A nanobody against an archaeal archease domain-containing protein

The nanobody covered a patch of its target, an archease domain-containing protein from Archaea, made up of a strand, a neighboring helix bearing acidic and nonpolar side chains, and nearby loops. All structures and binding outcomes here were computed predictions, and none was measured.

Target sequence: MTYRHLEHMTDAFIEVTGQTLEEAFETAGTAVVDTIFDIKSVEKKTVKKIEIKTRDLNNLLYSWLEEIIILTITDGFVGASFEVSIDKSQEYVLHATIHGEEIDFQKHHFKLEIKAPTFHLMEIKQEKPIVMRFLLDL

Starting nanobody: QLQLVESGGGLVQAGGSLRLSCTASGSGADMGWFRQGPGKEREFVAYILGIGGTTYYADSVKGRFTISRDNAKNTLYLQMNSLKSEDTAVYYCAARKVSGDVIIRVWGKGTRVTVSS

A model of the two together, with the target as the first chain:
Amino acid sequence: MTYRHLEHMTDAFIEVTGQTLEEAFETAGTAVVDTIFDIKSVEKKTVKKIEIKTRDLNNLLYSWLEEIIILTITDGFVGASFEVSIDKSQEYVLHATIHGEEIDFQKHHFKLEIKAPTFHLMEIKQEKPIVMRFLLDL
Amino acid sequence: QLQLVESGGGLVQAGGSLRLSCTASGSGADMGWFRQGPGKEREFVAYILGIGGTTYYADSVKGRFTISRDNAKNTLYLQMNSLKSEDTAVYYCAARKVSGDVIIRVWGKGTRVTVSS
């Protein structure tokens, strides 16, 4: 499971891969945090639990990415590891546990601010491997 | 369980105004509006935080749209003024509720707005 930045002039364009959809979402969480901070510096002191319900997978990914960003803004919380389960019946339901800690800008080596994710250029390919691409507005 | 119901969409002439409503089944949620035009990707429109009431707007709607909420009615509003044909879209309400360590996010079904020129 890996992620990489793709070329973009003004924003962060990220591709993640995983063996499962859940693994790809976990990697996306890692990628978002590592874009803002040095994720390796983040300790697993406390938890946040997430539930997201959407009708389509792009909204699920958008809401997942947005939640990680909002946690840094409103709660001062940064994730080190991400445990995701996704169920699909009539709608997608994501449950996640995020292990992390309170943000310390010097400890965590703040890199840059993310304003929001976008639906622009968002792509989810549910093949082997699962591939997701998303753009973060800086 | 948090549920969202949008209303107030319709047909309006360019330069006109329309007000969308979104009723939530819970309180204290951060709420926002998104839209998807014909053949276009869904995009952010406006957001309002549940506590403090801080608002955020997409550049394309700043100065024309106003997001607000009535906490007593658990209702989110989007006042859309100076409408343009580019504002034609299905408008979706979204909400985020924080309860201790648990965060819940949901989307509404949408309401259609058509701006004729």

Residues were numbered sequentially along each chain, not by an antibody scheme. In the starting model, binder residues Asp101, Ile103 and Arg105 paired with the target strand from Lys49 to Lys53, while binder Arg96 met the helix. The binder's Phe34, Glu41, Arg42 and Trp107 gathered around target Phe119.

The first candidate was I103K. Binder Ile103 made backbone hydrogen bonds with target Lys49 and Glu51 and rested against Ile50, Glu67 and Leu71. In the I103K variant, predicted recognition of the target was poorer. The binder could not be placed reliably, perhaps because a charged side chain suited this partly nonpolar site badly.

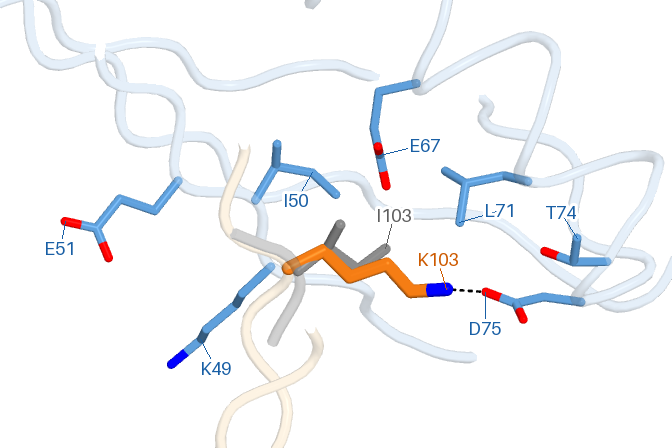
I103K, with the old side chain in gray, the new one in orange, and target residues including Ile50, Glu67 and Leu71 in blue. In every panel, a dashed line is a polar contact in that particular model; the text goes by what most predictions agree on, which may be fewer bonds.

R96Y replaced binder Arg96, which lay against target Glu67 and Ile70 and formed a salt bridge with the glutamate. Predicted affinity after R96Y stood below that of the starting design. No dependable complex emerged, and the loss of the charge pair was a plausible cause.

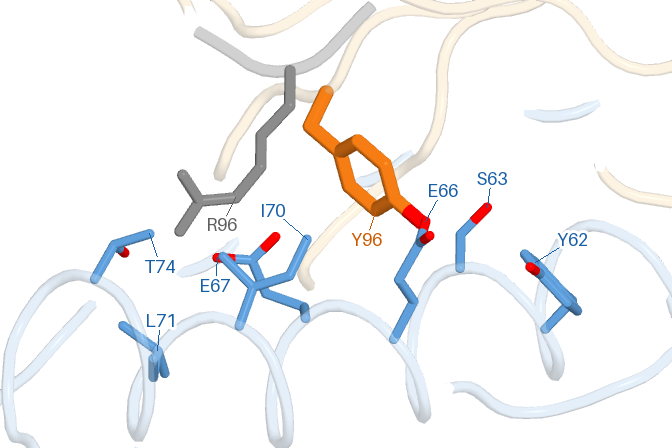
R96Y overlaid on the earlier pose, with target Glu66, Glu67 and Ile70.

I104P/R105P changed two neighbors. Binder Ile104 only grazed target Glu51, whereas Arg105 paired with the backbone of Glu51 and Lys53, leaned on Ile52 and formed a salt bridge with Glu66. With I104P/R105P, modelled binding suffered, and the binder's position became uncertain. Proline lacks a backbone amide hydrogen and probably disrupted strand pairing, though neither substitution was tested alone.

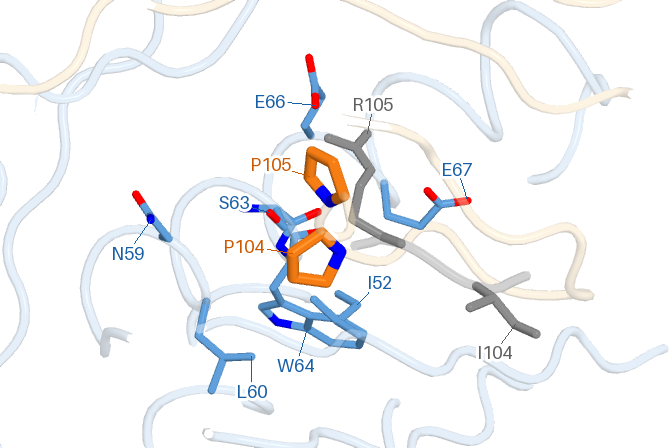
I104P/R105P overlaid on the earlier pose, with target Ile52, Ser63, Glu66 and Glu67.

R105K exchanged that same arginine, with its strand pairing and its bridge to target Glu66, for lysine. Taken on its own, R105K appeared to favor predicted binding greatly, and it became the best design so far. Lys105 kept the old contacts, added a salt bridge to target Glu67, settled against Ser63 and Glu67, and hydrogen-bonded to the Ser63 backbone. Elsewhere, binder Glu41 gained a hydrogen bond to the backbone of target Leu121, and binder Ile103 lost touch with Leu71. Lysine's compact charged tip seemed to fit between the two glutamates better than arginine's broad one.

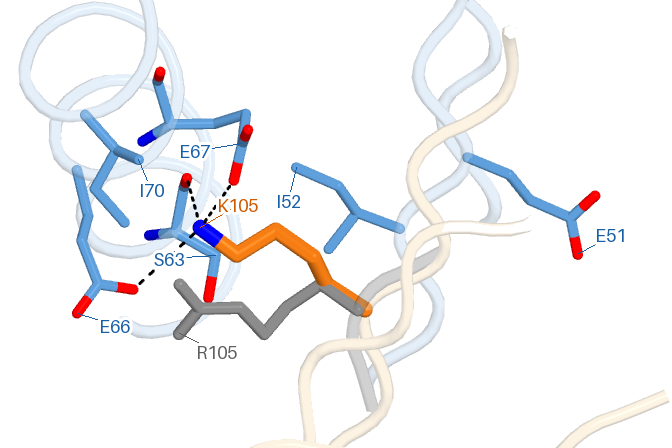
R105K with target Ile52, Ser63, Glu66 and Glu67.

With R105K carried forward, R96I replaced binder Arg96, which now bridged to both target Glu67 and Asp75 while touching Ile70. By the model's reckoning, the R96I variant was a far weaker binder than the best design so far. It had no trustworthy placement, suggesting that nonpolar bulk could not stand in for a long, positive side chain.

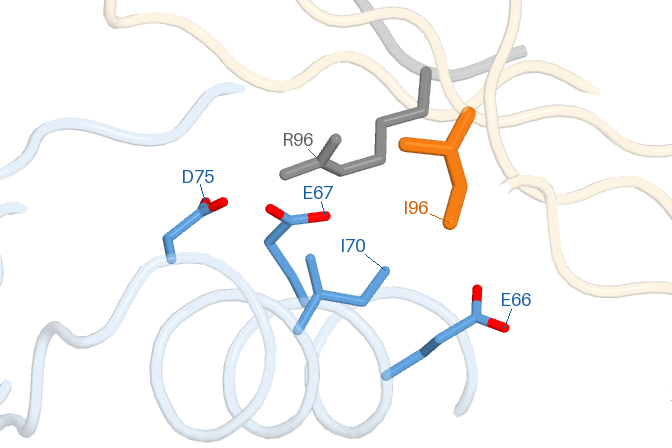
R96I with target Glu67, Ile70 and Asp75.

I103H altered binder Ile103, still paired with the strand and touching target Ile50 and Glu67. In this variant, computed recognition of the target was much poorer. His103 kept the backbone bonds, hydrogen-bonded to Glu67 and reached Leu71, but left Ile50. Binder Arg96 lost its bridge to Asp75, and Lys105 lost its Ser63 hydrogen bond and its packing against Glu67. The polar ring may have unsettled both charged neighbors.

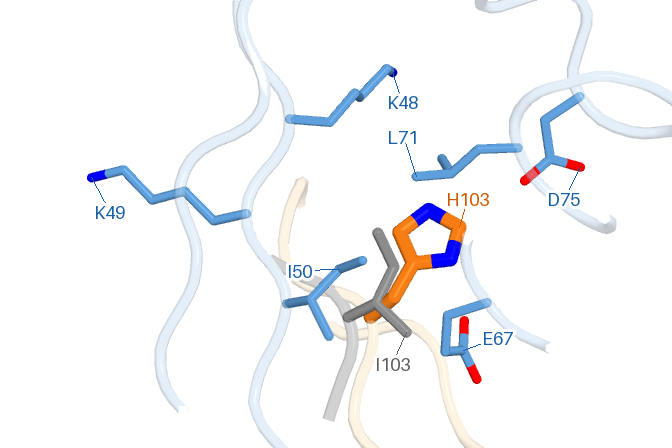
I103H with target Ile50, Glu67, Leu71 and Asp75.

I103W/K105N replaced both the isoleucine beside target Ile50 and the lysine bridging target Glu66 and Glu67. Expected affinity afterward stood far below that of the best design so far. No reliable arrangement was found. Crowding by tryptophan, loss of the positive charge, or both could have been responsible.

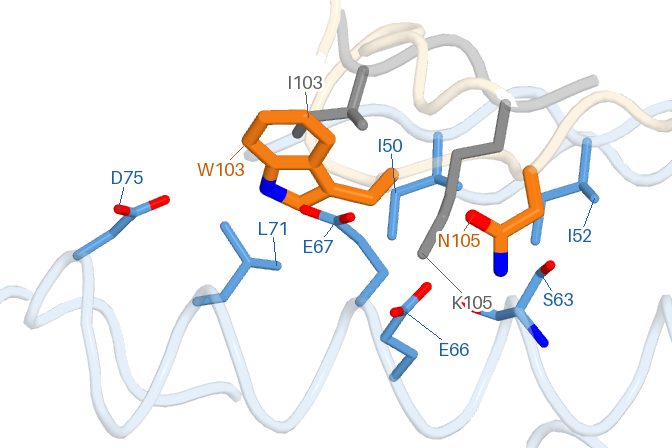
I103W/K105N overlaid on the earlier pose, with target Ile50, Glu66, Glu67 and Leu71.

D101Y/K105H changed binder Asp101, backbone-bonded to target Lys49, along with the lysine between the glutamates. Predicted binding suffered under this pair. Tyr101 only brushed Lys49. His105 kept the strand pairing and packing, but had a hydrogen bond to Glu67 in place of the salt bridges. Binder Trp107 gained contacts with target Asn59 and Tyr62, while binder Arg96 lost Asp75 and Ile103 lost Ile50. Weaker charge pairing was a likely contributor, although the two effects could not be separated.

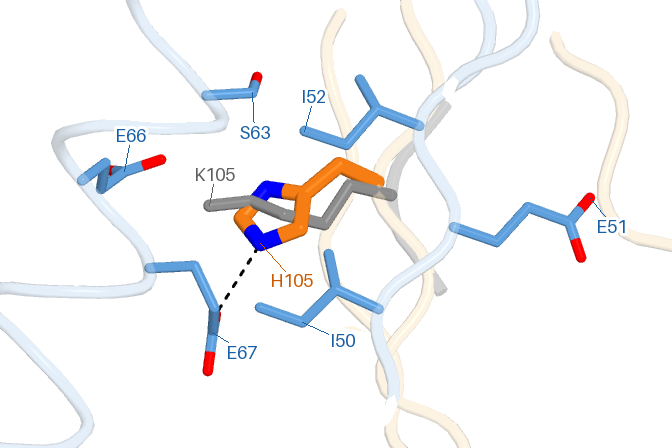
K105H with target Ile52, Ser63, Glu66 and Glu67.

I103S shortened the side chain that lay on target Ile50 and Glu67. Taken on its own, I103S appeared to disfavor binding in the model. Ser103 preserved the backbone pairing and hydrogen-bonded to Glu67, which apparently did not repay the lost nonpolar packing.

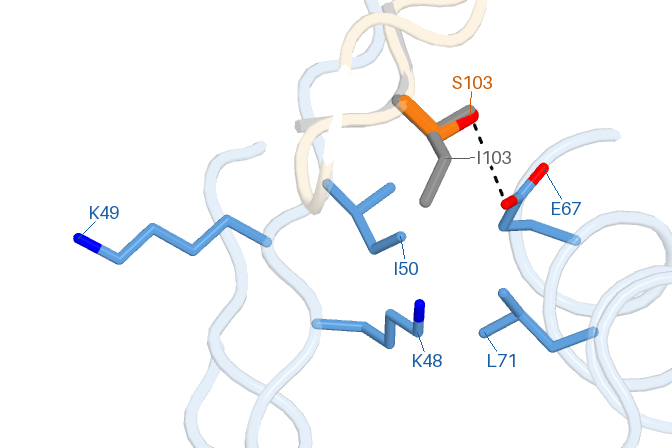
I103S with target Ile50, Glu67 and Leu71.

V102I enlarged binder Val102, which scarcely reached target Lys49. By the model's reckoning, this variant was about as good a binder as the best design so far, and it was not kept. Ile102 touched Lys49 just as lightly, so the extra carbon seemed to add nothing.

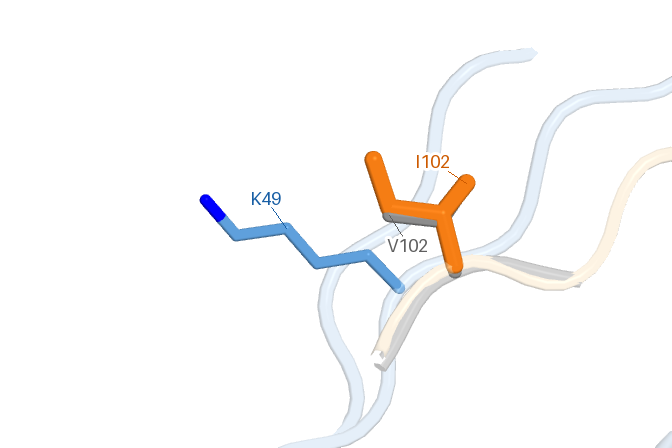
V102I with target Lys49.

K105E reversed the charge of binder Lys105, the partner of target Glu66 and Glu67. In the K105E variant, predicted recognition of the target was far poorer. The model could not settle on a complex, consistent with repulsion between the new glutamate and the acidic helix.

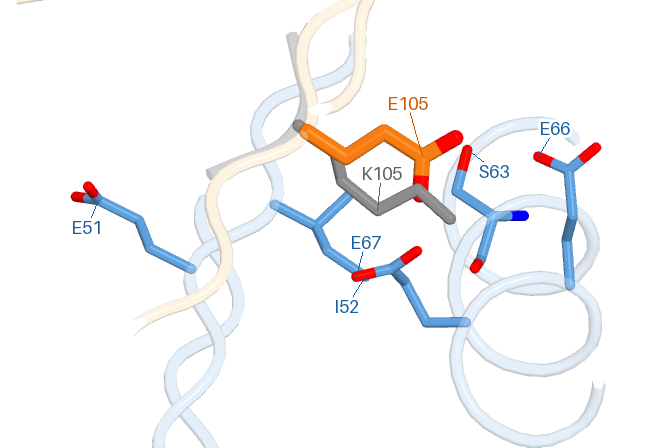
K105E with target Ser63, Glu66 and Glu67.

R96L put leucine in place of the arginine that touched target Ile70 and bridged to Glu67 and Asp75. Computed affinity after R96L stood far below that of the best design so far. As with tyrosine and isoleucine, the binder's placement was doubtful, again pointing to a need for positive charge here.

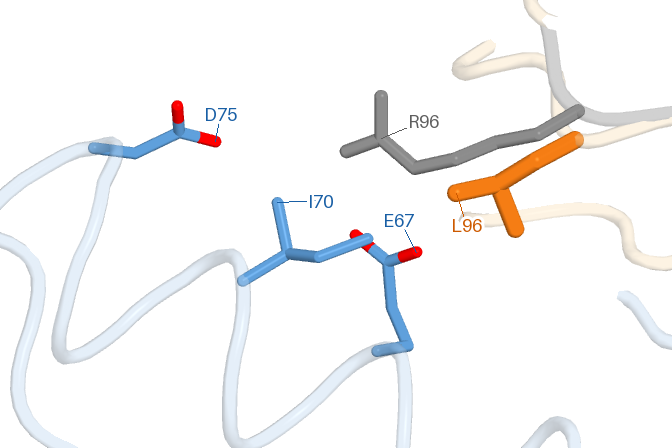
R96L overlaid on the earlier pose, with target Glu67, Ile70 and Asp75.

I104E changed binder Ile104, which had only glancing contact with target Glu51. Modelled binding was essentially unaffected, and the substitution was not retained. Glu104 sat near the like charge of Glu51, while binder Gln1 gained a hydrogen bond to target Lys53 and binder Ile103 met Lys48. These gains may have offset the repulsion, or the position may simply have mattered little.

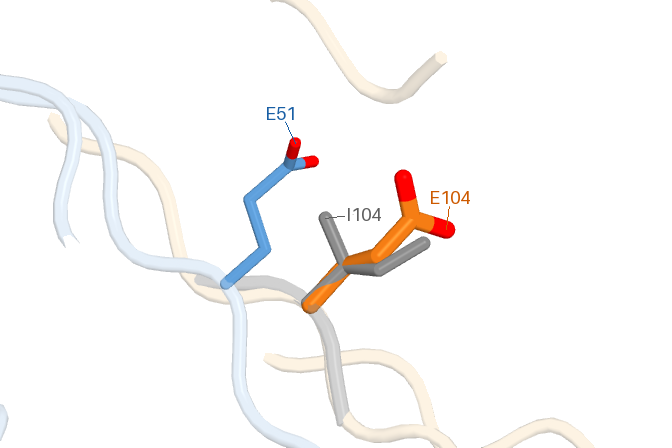
I104E with target Glu51.

I103N placed an amide of similar size where isoleucine met target Ile50 and Glu67. By itself, I103N appeared to disfavor predicted binding strongly. Asn103 kept the strand pairing but traded its packing for a hydrogen bond to Glu67. Although binder Val102 now touched Ile50, Arg96 and Lys105 lost the same contacts as with I103H. Serine had spared those contacts, which might explain its smaller penalty.

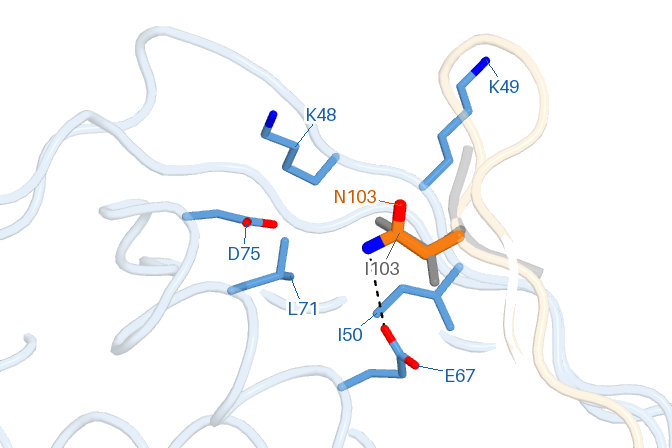
I103N with target Ile50, Glu67, Leu71 and Asp75.

G50W/D101E changed binder Gly50, which had no persistent target contact, and Asp101, backbone-bonded to target Lys49. By the model's reckoning, this variant was a stronger binder than the best design so far, and both substitutions were kept. Trp50 still made no stable contact, Glu101 only skimmed Lys49, and binder Ile103 regained target Leu71. The contacts did not clearly explain the gain, and neither substitution could be credited alone.

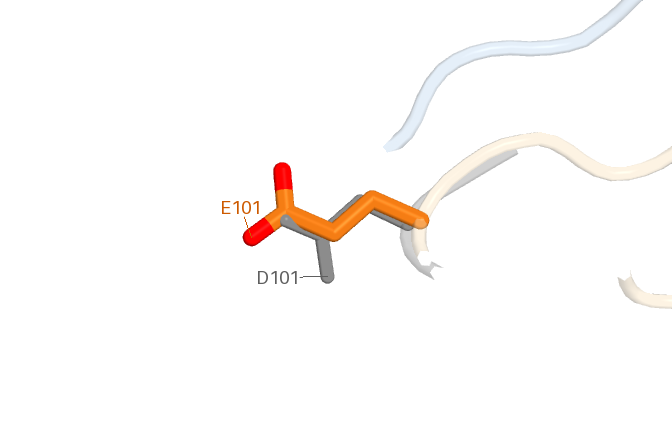
D101E, with no target residue near enough to be drawn.

The best design overall was G50W/D101E/R105K, predicted with a confident interface to bind far better than the start.

Final nanobody: QLQLVESGGGLVQAGGSLRLSCTASGSGADMGWFRQGPGKEREFVAYILWIGGTTYYADSVKGRFTISRDNAKNTLYLQMNSLKSEDTAVYYCAARKVSGEVIIKVWGKGTRVTVSS

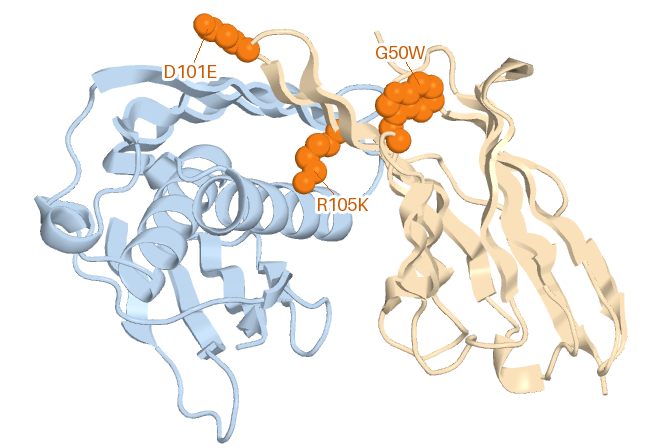
The final complex, with the target in pale blue, the binder in pale orange, and the G50W/D101E/R105K side chains as orange spheres.

The predictions favored a binder that paired its backbone with the target strand through positions 103 and 105 and offered positive charge to the acidic helix. Lysine served best at 105, reaching target Glu66 and Glu67, and arginine at 96, beside Glu67 and Ile70. Position 103 favored nonpolar isoleucine against target Ile50 and Leu71. Binder Phe34, Arg42 and Trp107 still lay against target Phe119 in the final model but were never varied, while 102 and 104 each tolerated the one single substitution tried. The predictions argued against polar or charged residues at 103, uncharged residues at 96, an acid at 105, and the double substitutions that removed the charge at 105, including paired prolines in the strand.